# Reshaping a nanobody against a Microcystis repeat protein

The target is a tetratricopeptide repeat protein from Microcystis.

Target sequence: MSVWGKSSYSRYVRGKFSYNFRGEIYKRQKRYPEALQDYQKLLELDEKNLIAITNIGLIHYEQGDLNLASSQFQKSLEINPQSAENQLALAVTLYRQGNTGKAIKLAKSALKIDPEFSQVETLQKNLWGDKIIADARKLLSQL

Starting nanobody, numbered sequentially rather than by an antibody scheme: DVQLQASGGGSVQAGGSLRLSCVASQNIVRHFYMGWYRQVPGSQRERVALIYGGDIDYAGSVEGRFTISRDNAKNSIYLQMNNLKPEDSAVYYCRAFRLGDYWGQGTQVTVSS

The two are predicted to dock like this:
Amino acid sequence: MSVWGKSSYSRYVRGKFSYNFRGEIYKRQKRYPEALQDYQKLLELDEKNLIAITNIGLIHYEQGDLNLASSQFQKSLEINPQSAENQLALAVTLYRQGNTGKAIKLAKSALKIDPEFSQVETLQKNLWGDKIIADARKLLSQL
Amino acid sequence: DVQLQASGGGSVQAGGSLRLSCVASQNIVRHFYMGWYRQVPGSQRERVALIYGGDIDYAGSVEGRFTISRDNAKNSIYLQMNNLKPEDSAVYYCRAFRLGDYWGQGTQVTVSS
């Protein structure tokens, strides 16, 4: 057993919480480079961390980098296909890219998993940015 | 406004178990960092356990003995406390934080030798 048994594991988990929490603070402040740095450090600790991948996608969306946002949301869904949040985020991205038919299908799938995502309050509670919320409102109104 | 109601405290002998519950008045448990903290008079509140997403963090002094869990449908978190020791005696508070920072009123846990 290594000298870092439970103690090393506790530091690993605390590291993940710290990067996520600080990344969220930076994201709310629209300090996107700092937020991305913290989420990238979180991925170095846990390469399949859905929270980090989702938040990187949300940041790219707010920066107008729709292809990068789409890539992150697709990566999240490869890890967890049942993520209502990432299905809706990808649906909104597809909608913005002009793929309305696929966007509507995927948005309906997301709401089947978690109907609360039809409400803007839920998106706000998940710290979605202004651009993706505005586009989500438009997509959701067409369901 | 968000209110958190903690319950399940009580008196128990060393080696015993207790289960704490915390119910939120609004649908926030799945969206917030949720946790348990404890406080002995004269000291600062110390983190016992945190849960967010799929990650859980325990204080070293309780790891292996305490288990935090959540039930998103009931908008609740729980703390299963096993193999309790006198040094676990404290007021236990649940906390929800992210956009806001909310604390429950606390529930007393007393562990006698």
């Amino acid at each position: 057993m290594s000298v870092w048994g439970k103690s090393s594991y506790s530091r690993y988990v605390r590291g993940k919480f710290s990067y996520n929490f600080r990344g969220e603070i930076y994201k709310r402040q629209k300090r996107y480079p700092e937020a991305l740095q913290d989420y990238q450090k979180l991925l170095e600790l846990d390469e399949k961390n859905l929270i980090a991948i989702t938040n990187i996608g949300l940041i790219h969306y707010e920066q107008g980098d729709l292809n990068l946002a789409s890539s992150q949301f697709q990566k999240s869904l490869e890890i967890n296909p049942q993520s209502a949040e990432n299905q809706l985020a990808l649906a909104v991205t597809l909608y913005r890219q002009g793929n309305t038919g696929k966007a509507i299908k995927l948005a309906k799938s997301a709401l089947k998993i978690d109907p609360e995502f039809s409400q803007v309050e839920t998106l706000q509670k998940n710290l979605w940015g202004d651009k993706i919320i505005a586009d989500a409102r438009k997509l959701l109104s067409q369901l | 406004d968000v209110q958190l109601q903690a319950s399940g405290g009580g008196s128990v002998q060393a080696g015993g178990s207790l289960r704490l519950s915390c119910v939120a008045s609004q649908n926030i448990v799945r969206h917030f960092y949720m946790g348990w903290y404890r406080q002995v008079p004269g000291s600062q509140r110390e983190r016992v356990a945190l849960i967010y997403g799929g990650d859980i963090d325990y204080a070293g002094s309780v790891e292996g003995r305490f288990t935090i869990s959540r039930d998103n449908a009931k908008n609740s978190i729980y703390l299963q406390m096993n193999n309790l020791k006198p040094e676990d005696s404290a007021v236990y508070y649940c906390r929800a934080f992210r956009l806001g920072d909310y604390w429950g009123q606390g529930t007393q846990v007393t562990v006698s030798s």

All structures and binding outcomes described here are computed predictions, not measurements.

## CDR2 and the surface around target F17

The first variant makes the change Y52F in the binder's CDR2. Y52 lies against target F17, N20 and I51 and hydrogen-bonds to target E24. Computed binding goes up, and this variant becomes the incumbent, the design on which further changes are made. F52 keeps target F17 and I51 but lacks the hydroxyl for E24, and binder Y33 also loses its bond to E24. The contacts do not readily explain the gain, though a less polar ring may suit these hydrophobic neighbours.

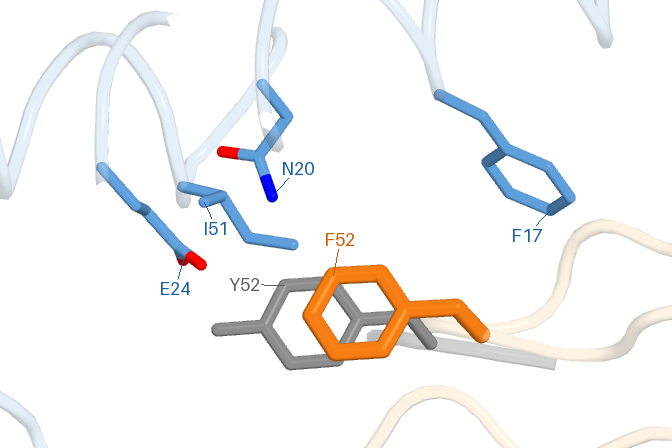
Y52F beside target F17, N20, E24 and I51, with the old side chain gray, the new one orange and target residues blue. Only one of the repeated predictions is pictured each time, with dashes for its possible hydrogen bonds; a bond that most other predictions lack is treated as absent in the text.

Next comes D55L, replacing an aspartate that forms a salt bridge with target K16 and touches F17. The variant is a much better predicted binder and takes over as incumbent. The pose shifts, L55 settles against target K16, F17, N20 and I51, and binder Y33 regains its bond to E24. This patch probably rewards nonpolar packing more than charge pairing; even lysine offers a hydrocarbon stem for leucine to rest on.

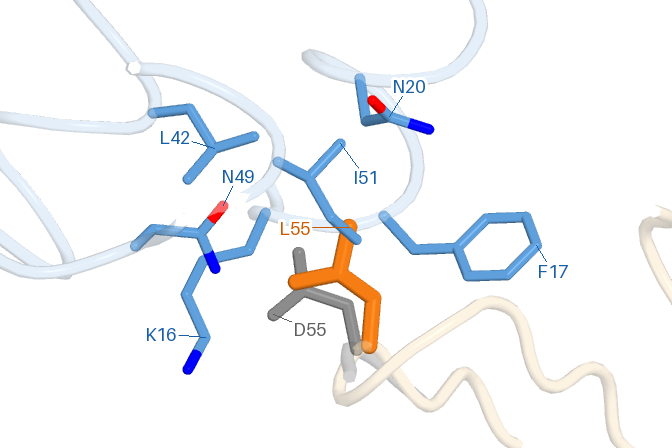
D55L near target K16, F17, N20 and I51, with the old binder laid onto the new pose.

## CDR1 at target E116, alongside CDR2

R30K/H31Y/Y58F spans two loops. Binder R30 forms salt bridges with target D114 and E116, H31 only grazes target K125 and N126, and Y58 makes no lasting contact. Computed binding rises, and all three changes are carried forward. K30 preserves the salt bridges, F58 stays off the target, and Y31 hydrogen-bonds to E116 while leaning on K125 and N126. Tyrosine's longer reach is a plausible source of the gain, but no variant isolates it.

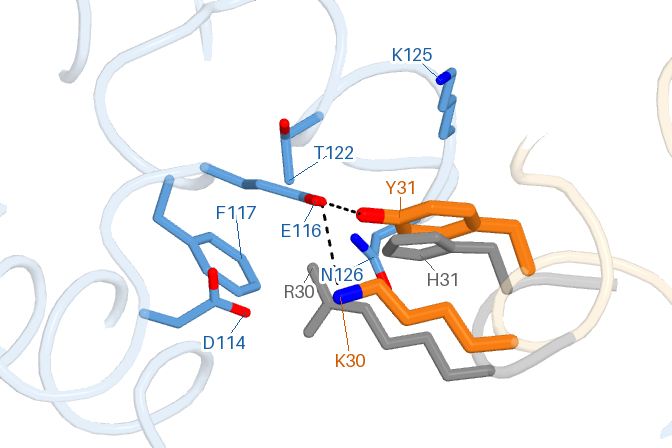
H31Y and R30K with target D114, E116, K125 and N126.

Y31R/F52Y/L55D replaces that tyrosine and restores the starting residues at 52 and 55, where the incumbent's side chains both touch target F17 and I51. This is a far poorer predicted binder, so the incumbent stays. In a shifted pose, R31 pairs with target D114 and E116, Y52 bonds to target E24, and D55 pairs with target K16 but sits near the like-charged D46. The added salt bridges apparently cannot repay the lost packing, although the cost cannot be assigned to one change.

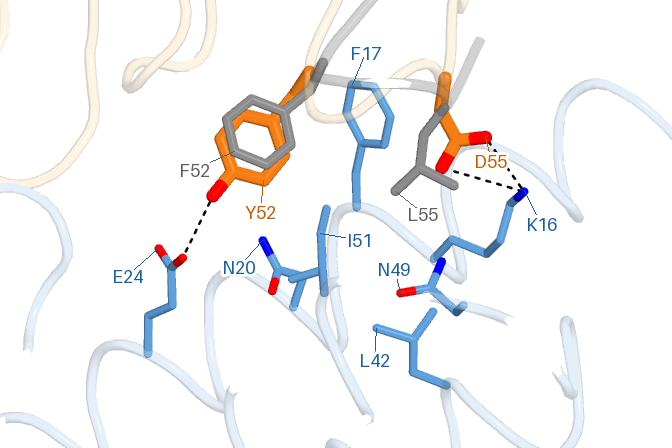
L55D and F52Y with target K16, F17, N20, E24 and I51.

F58H alters a CDR2 residue with no persistent target contact. Computed binding is essentially unchanged, and the incumbent keeps F58. Histidine does not engage the target either, which probably explains the indifference.

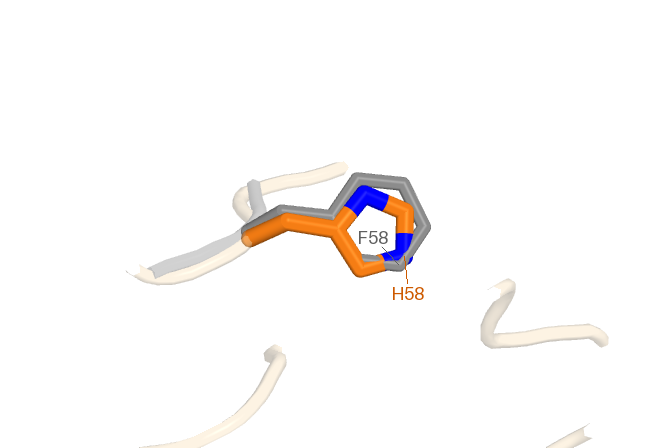
F58H, with no target residue near enough to be drawn.

## CDR3 and its partners

I56T/D57S/R98K combines changes in CDR2 and CDR3. Binder I56 brushes target F17, and D57 rests on it. R98 forms a salt bridge with target E24, lies against E24 and L127, and makes backbone-mediated hydrogen bonds with target R28 and K125. Computed binding goes down. T56 still skims F17 and S57 touches target W4 and F17, while K98 keeps arginine's other partners but loses E24. The shorter lysine may not span them all, though the CDR2 changes could also contribute.

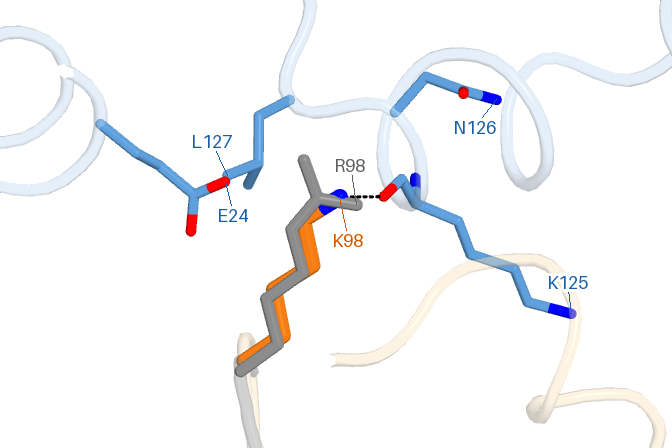
R98K with target E24, K125, N126 and L127.

F97L exchanges the CDR3 ring that sits against target V3 and F21. The result is a poorer predicted binder. Leucine touches the same residues, so the partners alone do not explain the drop; a broad, flat ring may simply cover them better.

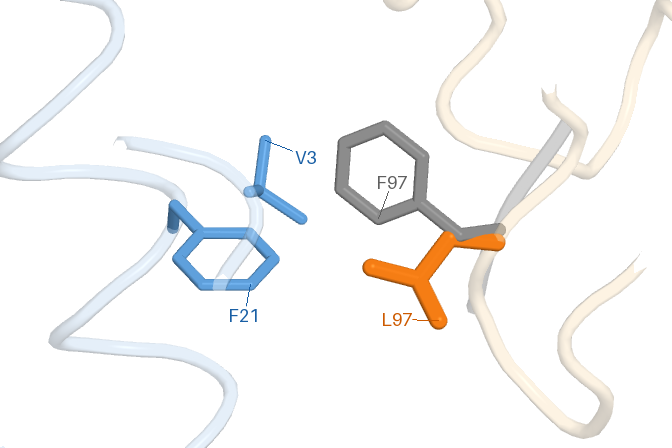
F97L with target V3 and F21.

## The loops facing target F17, N20, F21 and E24

In Y33E/F52T/I56Q, the first change replaces a CDR1 tyrosine that lies across target F17, F21 and E24 and hydrogen-bonds to N20 and E24. Binder F52 contacts target F17 and I51, while I56 is only at the edge of F17. Computed binding falls sharply. The variant has no reliable predicted placement, so its contacts cannot be read. Removing two aromatic rings probably strips away much of the packing, and E33 might repel target E24.

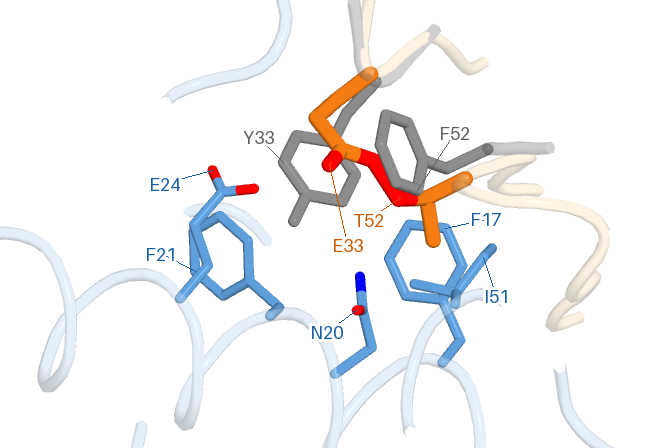
Y33E and F52T laid onto the incumbent's pose, with target F17, N20, F21, E24 and I51.

Y33F/I51R/L55A removes the hydrogen-bonding hydroxyl of Y33, replaces binder I51, which scarcely reaches target F17, and trims the leucine resting on target K16, F17, N20 and I51. The variant is a much poorer predicted binder. The pose moves: F33 retains F17 and F21 without the hydrogen bonds, A55 reaches only F17, and R51 remains marginal. Lost polar bonds and lost packing may both matter, but their effects are not separated here.

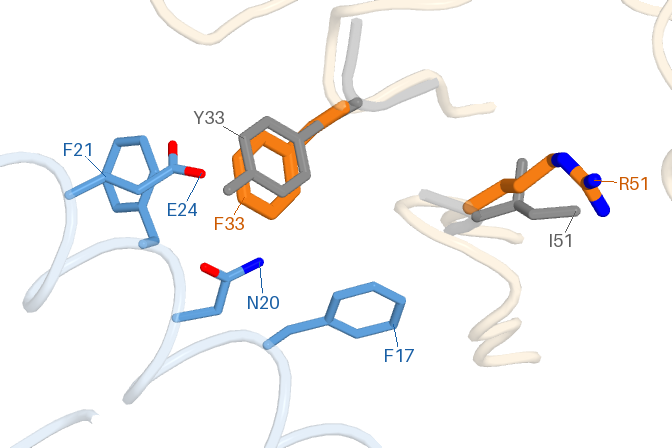
Y33F and I51R with target F17, N20, F21 and E24.

I51S changes only the binder's I51, with its faint contact to target F17. Computed binding drops. Serine grazes F17 just as isoleucine does, so the interface offers no explanation. Perhaps isoleucine supports CDR2 from within the nanobody, a job that a small polar residue would do less well.

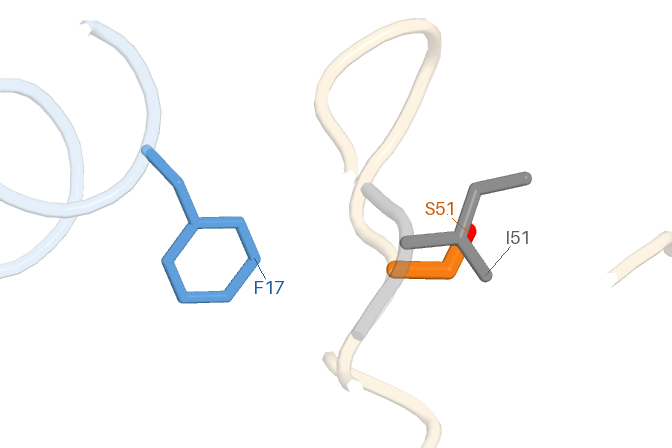
Binder change I51S with target F17.

Y33K puts a positive charge in place of the ring that covers target F17 and F21 and bonds to N20 and E24. It gives a far poorer predicted binder, with no dependable pose. Lysine could in principle pair with E24, but a flexible charged chain seems unable to stand in for a ring on this aromatic surface.

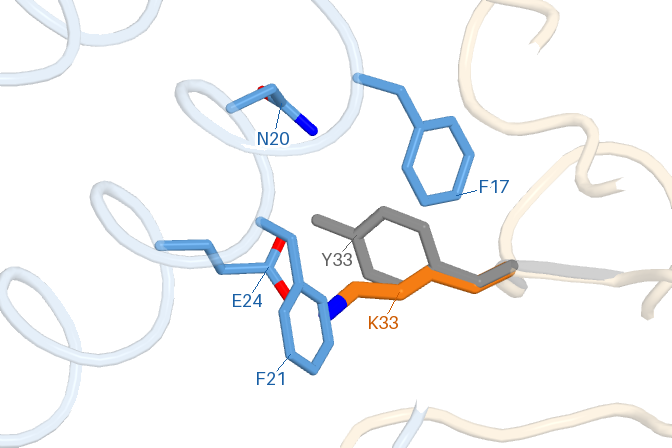
Y33K laid onto the incumbent's pose, with target F17, N20, F21 and E24.

## Target K125 to L127 and the patch beside K16

Y31N/L50Y/R98K involves every CDR. Binder Y31 engages target E116, K125 and N126, L50 rests on target F17, and R98 links target E24, R28, K125 and L127. Computed binding goes down steeply, and the variant cannot be placed with confidence. Shortening residue 31, crowding at 50 and losing arginine's reach are all possible causes. R98K has now appeared in two poorer predicted binders, but never alone.

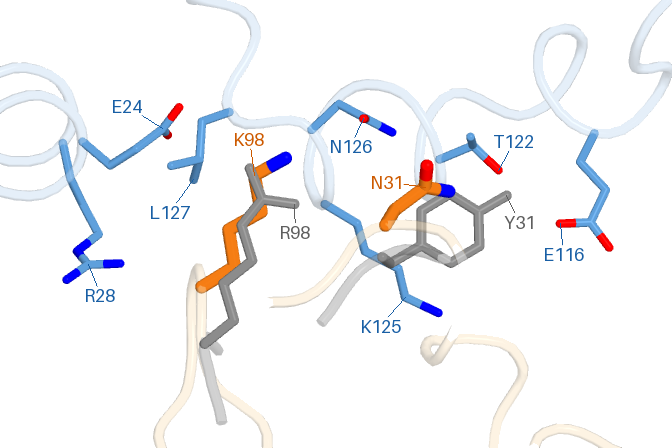
R98K and Y31N with target E24, R28, E116, K125, N126 and L127.

L55T/F97S/R98G replaces the leucine beside target K16 and F17, the ring on target V3 and F21, and the arginine paired with target E24. The variant is a much poorer predicted binder. No trustworthy pose emerges, plausibly because smaller side chains withdraw packing from CDR2 and CDR3 together. Glycine may also loosen its loop.

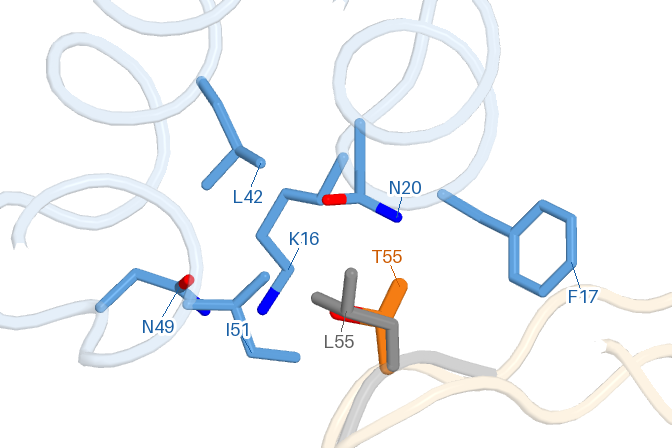
L55T laid onto the incumbent's pose, with target K16, F17, N20 and I51.

L55K is a single change to the leucine that contacts target K16, F17, N20 and I51. Computed binding falls a long way. In a shifted pose, K55 gains a salt bridge with target D46 but keeps only F17 among the leucine's partners, and binder Y33 loses its bond to N20. Aspartate and lysine each find a salt bridge here and each trail leucine badly, suggesting that nonpolar fit matters more than either charge.

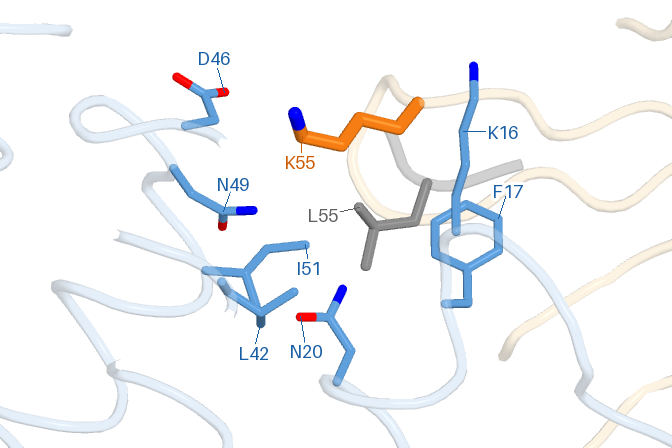
L55K with target K16, F17, N20, D46 and I51.

## Binder position 33

Y33W offers a larger ring system in place of the tyrosine that covers target F17, F21 and E24 and hydrogen-bonds to N20 and E24. This is a poorer predicted binder. W33 keeps the packing partners but not the hydrogen bonds, and binder R98 now lies near the like-charged target R28. Aromatic bulk appears to supply only part of what tyrosine provides.

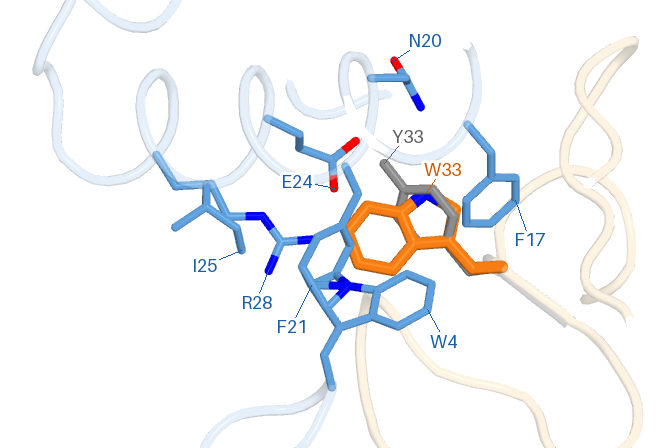
Y33W with target F17, N20, F21, E24 and R28.

Y33L trades the same ring, and its bonds to target N20 and E24, for a branched hydrocarbon. Computed binding drops greatly, and no pose is predicted with confidence. Hydrophobicity alone seems insufficient here, even though leucine suits position 55.

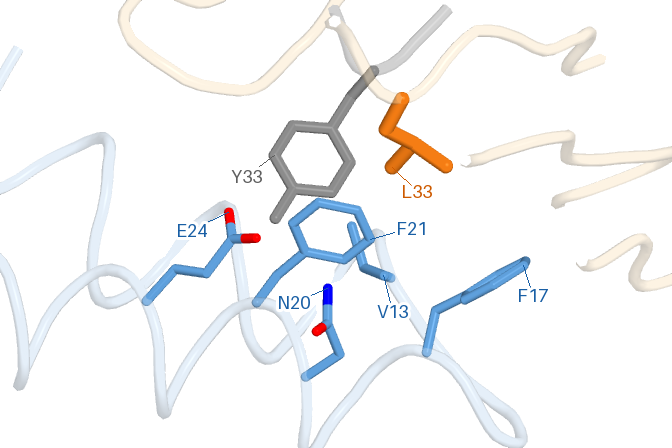
Y33L laid onto the incumbent's pose, with target V13, F17, N20, F21 and E24.

Y33V places a still shorter side chain where tyrosine spans target F17 to E24. The variant is a far poorer predicted binder. The pose shifts and V33 touches only F17, probably because it cannot reach further. Among the single changes at 33, tryptophan costs least, consistent with a need for a ring as well as hydrogen bonding.

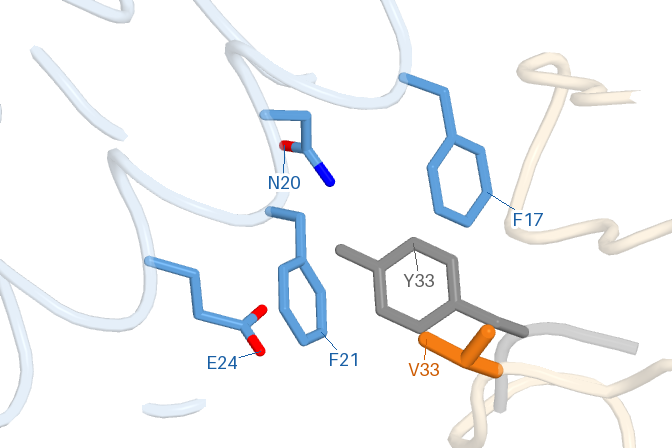
Y33V with target F17, N20, F21 and E24.

## The whole interface

The best design carries R30K/H31Y/Y52F/D55L/Y58F. It is a much better predicted binder than the starting nanobody, and its interface is modelled with confidence.

Final sequence: DVQLQASGGGSVQAGGSLRLSCVASQNIVKYFYMGWYRQVPGSQRERVALIFGGLIDFAGSVEGRFTISRDNAKNSIYLQMNNLKPEDSAVYYCRAFRLGDYWGQGTQVTVSS

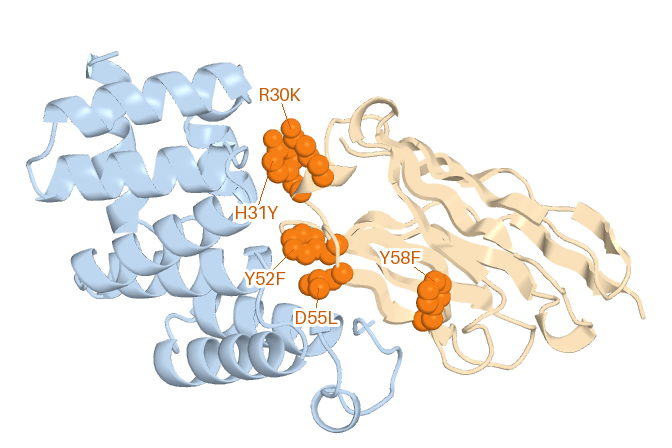
The final complex, with the target pale blue, the binder pale orange and side chains that differ from the start as orange spheres.

The predictions favor hydrophobic coverage of target F17, F21 and I51, supported by well-placed polar bonds. On the binder, the clearest preferences are tyrosine at 33 for its ring and hydroxyl, leucine at 55, and phenylalanine at 52 and 97. Isoleucine is also preferred to serine at binder 51 despite little contact, whereas 58 accepts phenylalanine or histidine.

With less certainty, because they are tested only in combinations, the predictions favor tyrosine at 31 against target E116, K125 and N126, and arginine at 98 reaching target E24. Either lysine or arginine at 30 pairs with target D114 and E116. The predictions argue against nonaromatic residues at 33, either charge at 55, and giving up close packing to gain a salt bridge.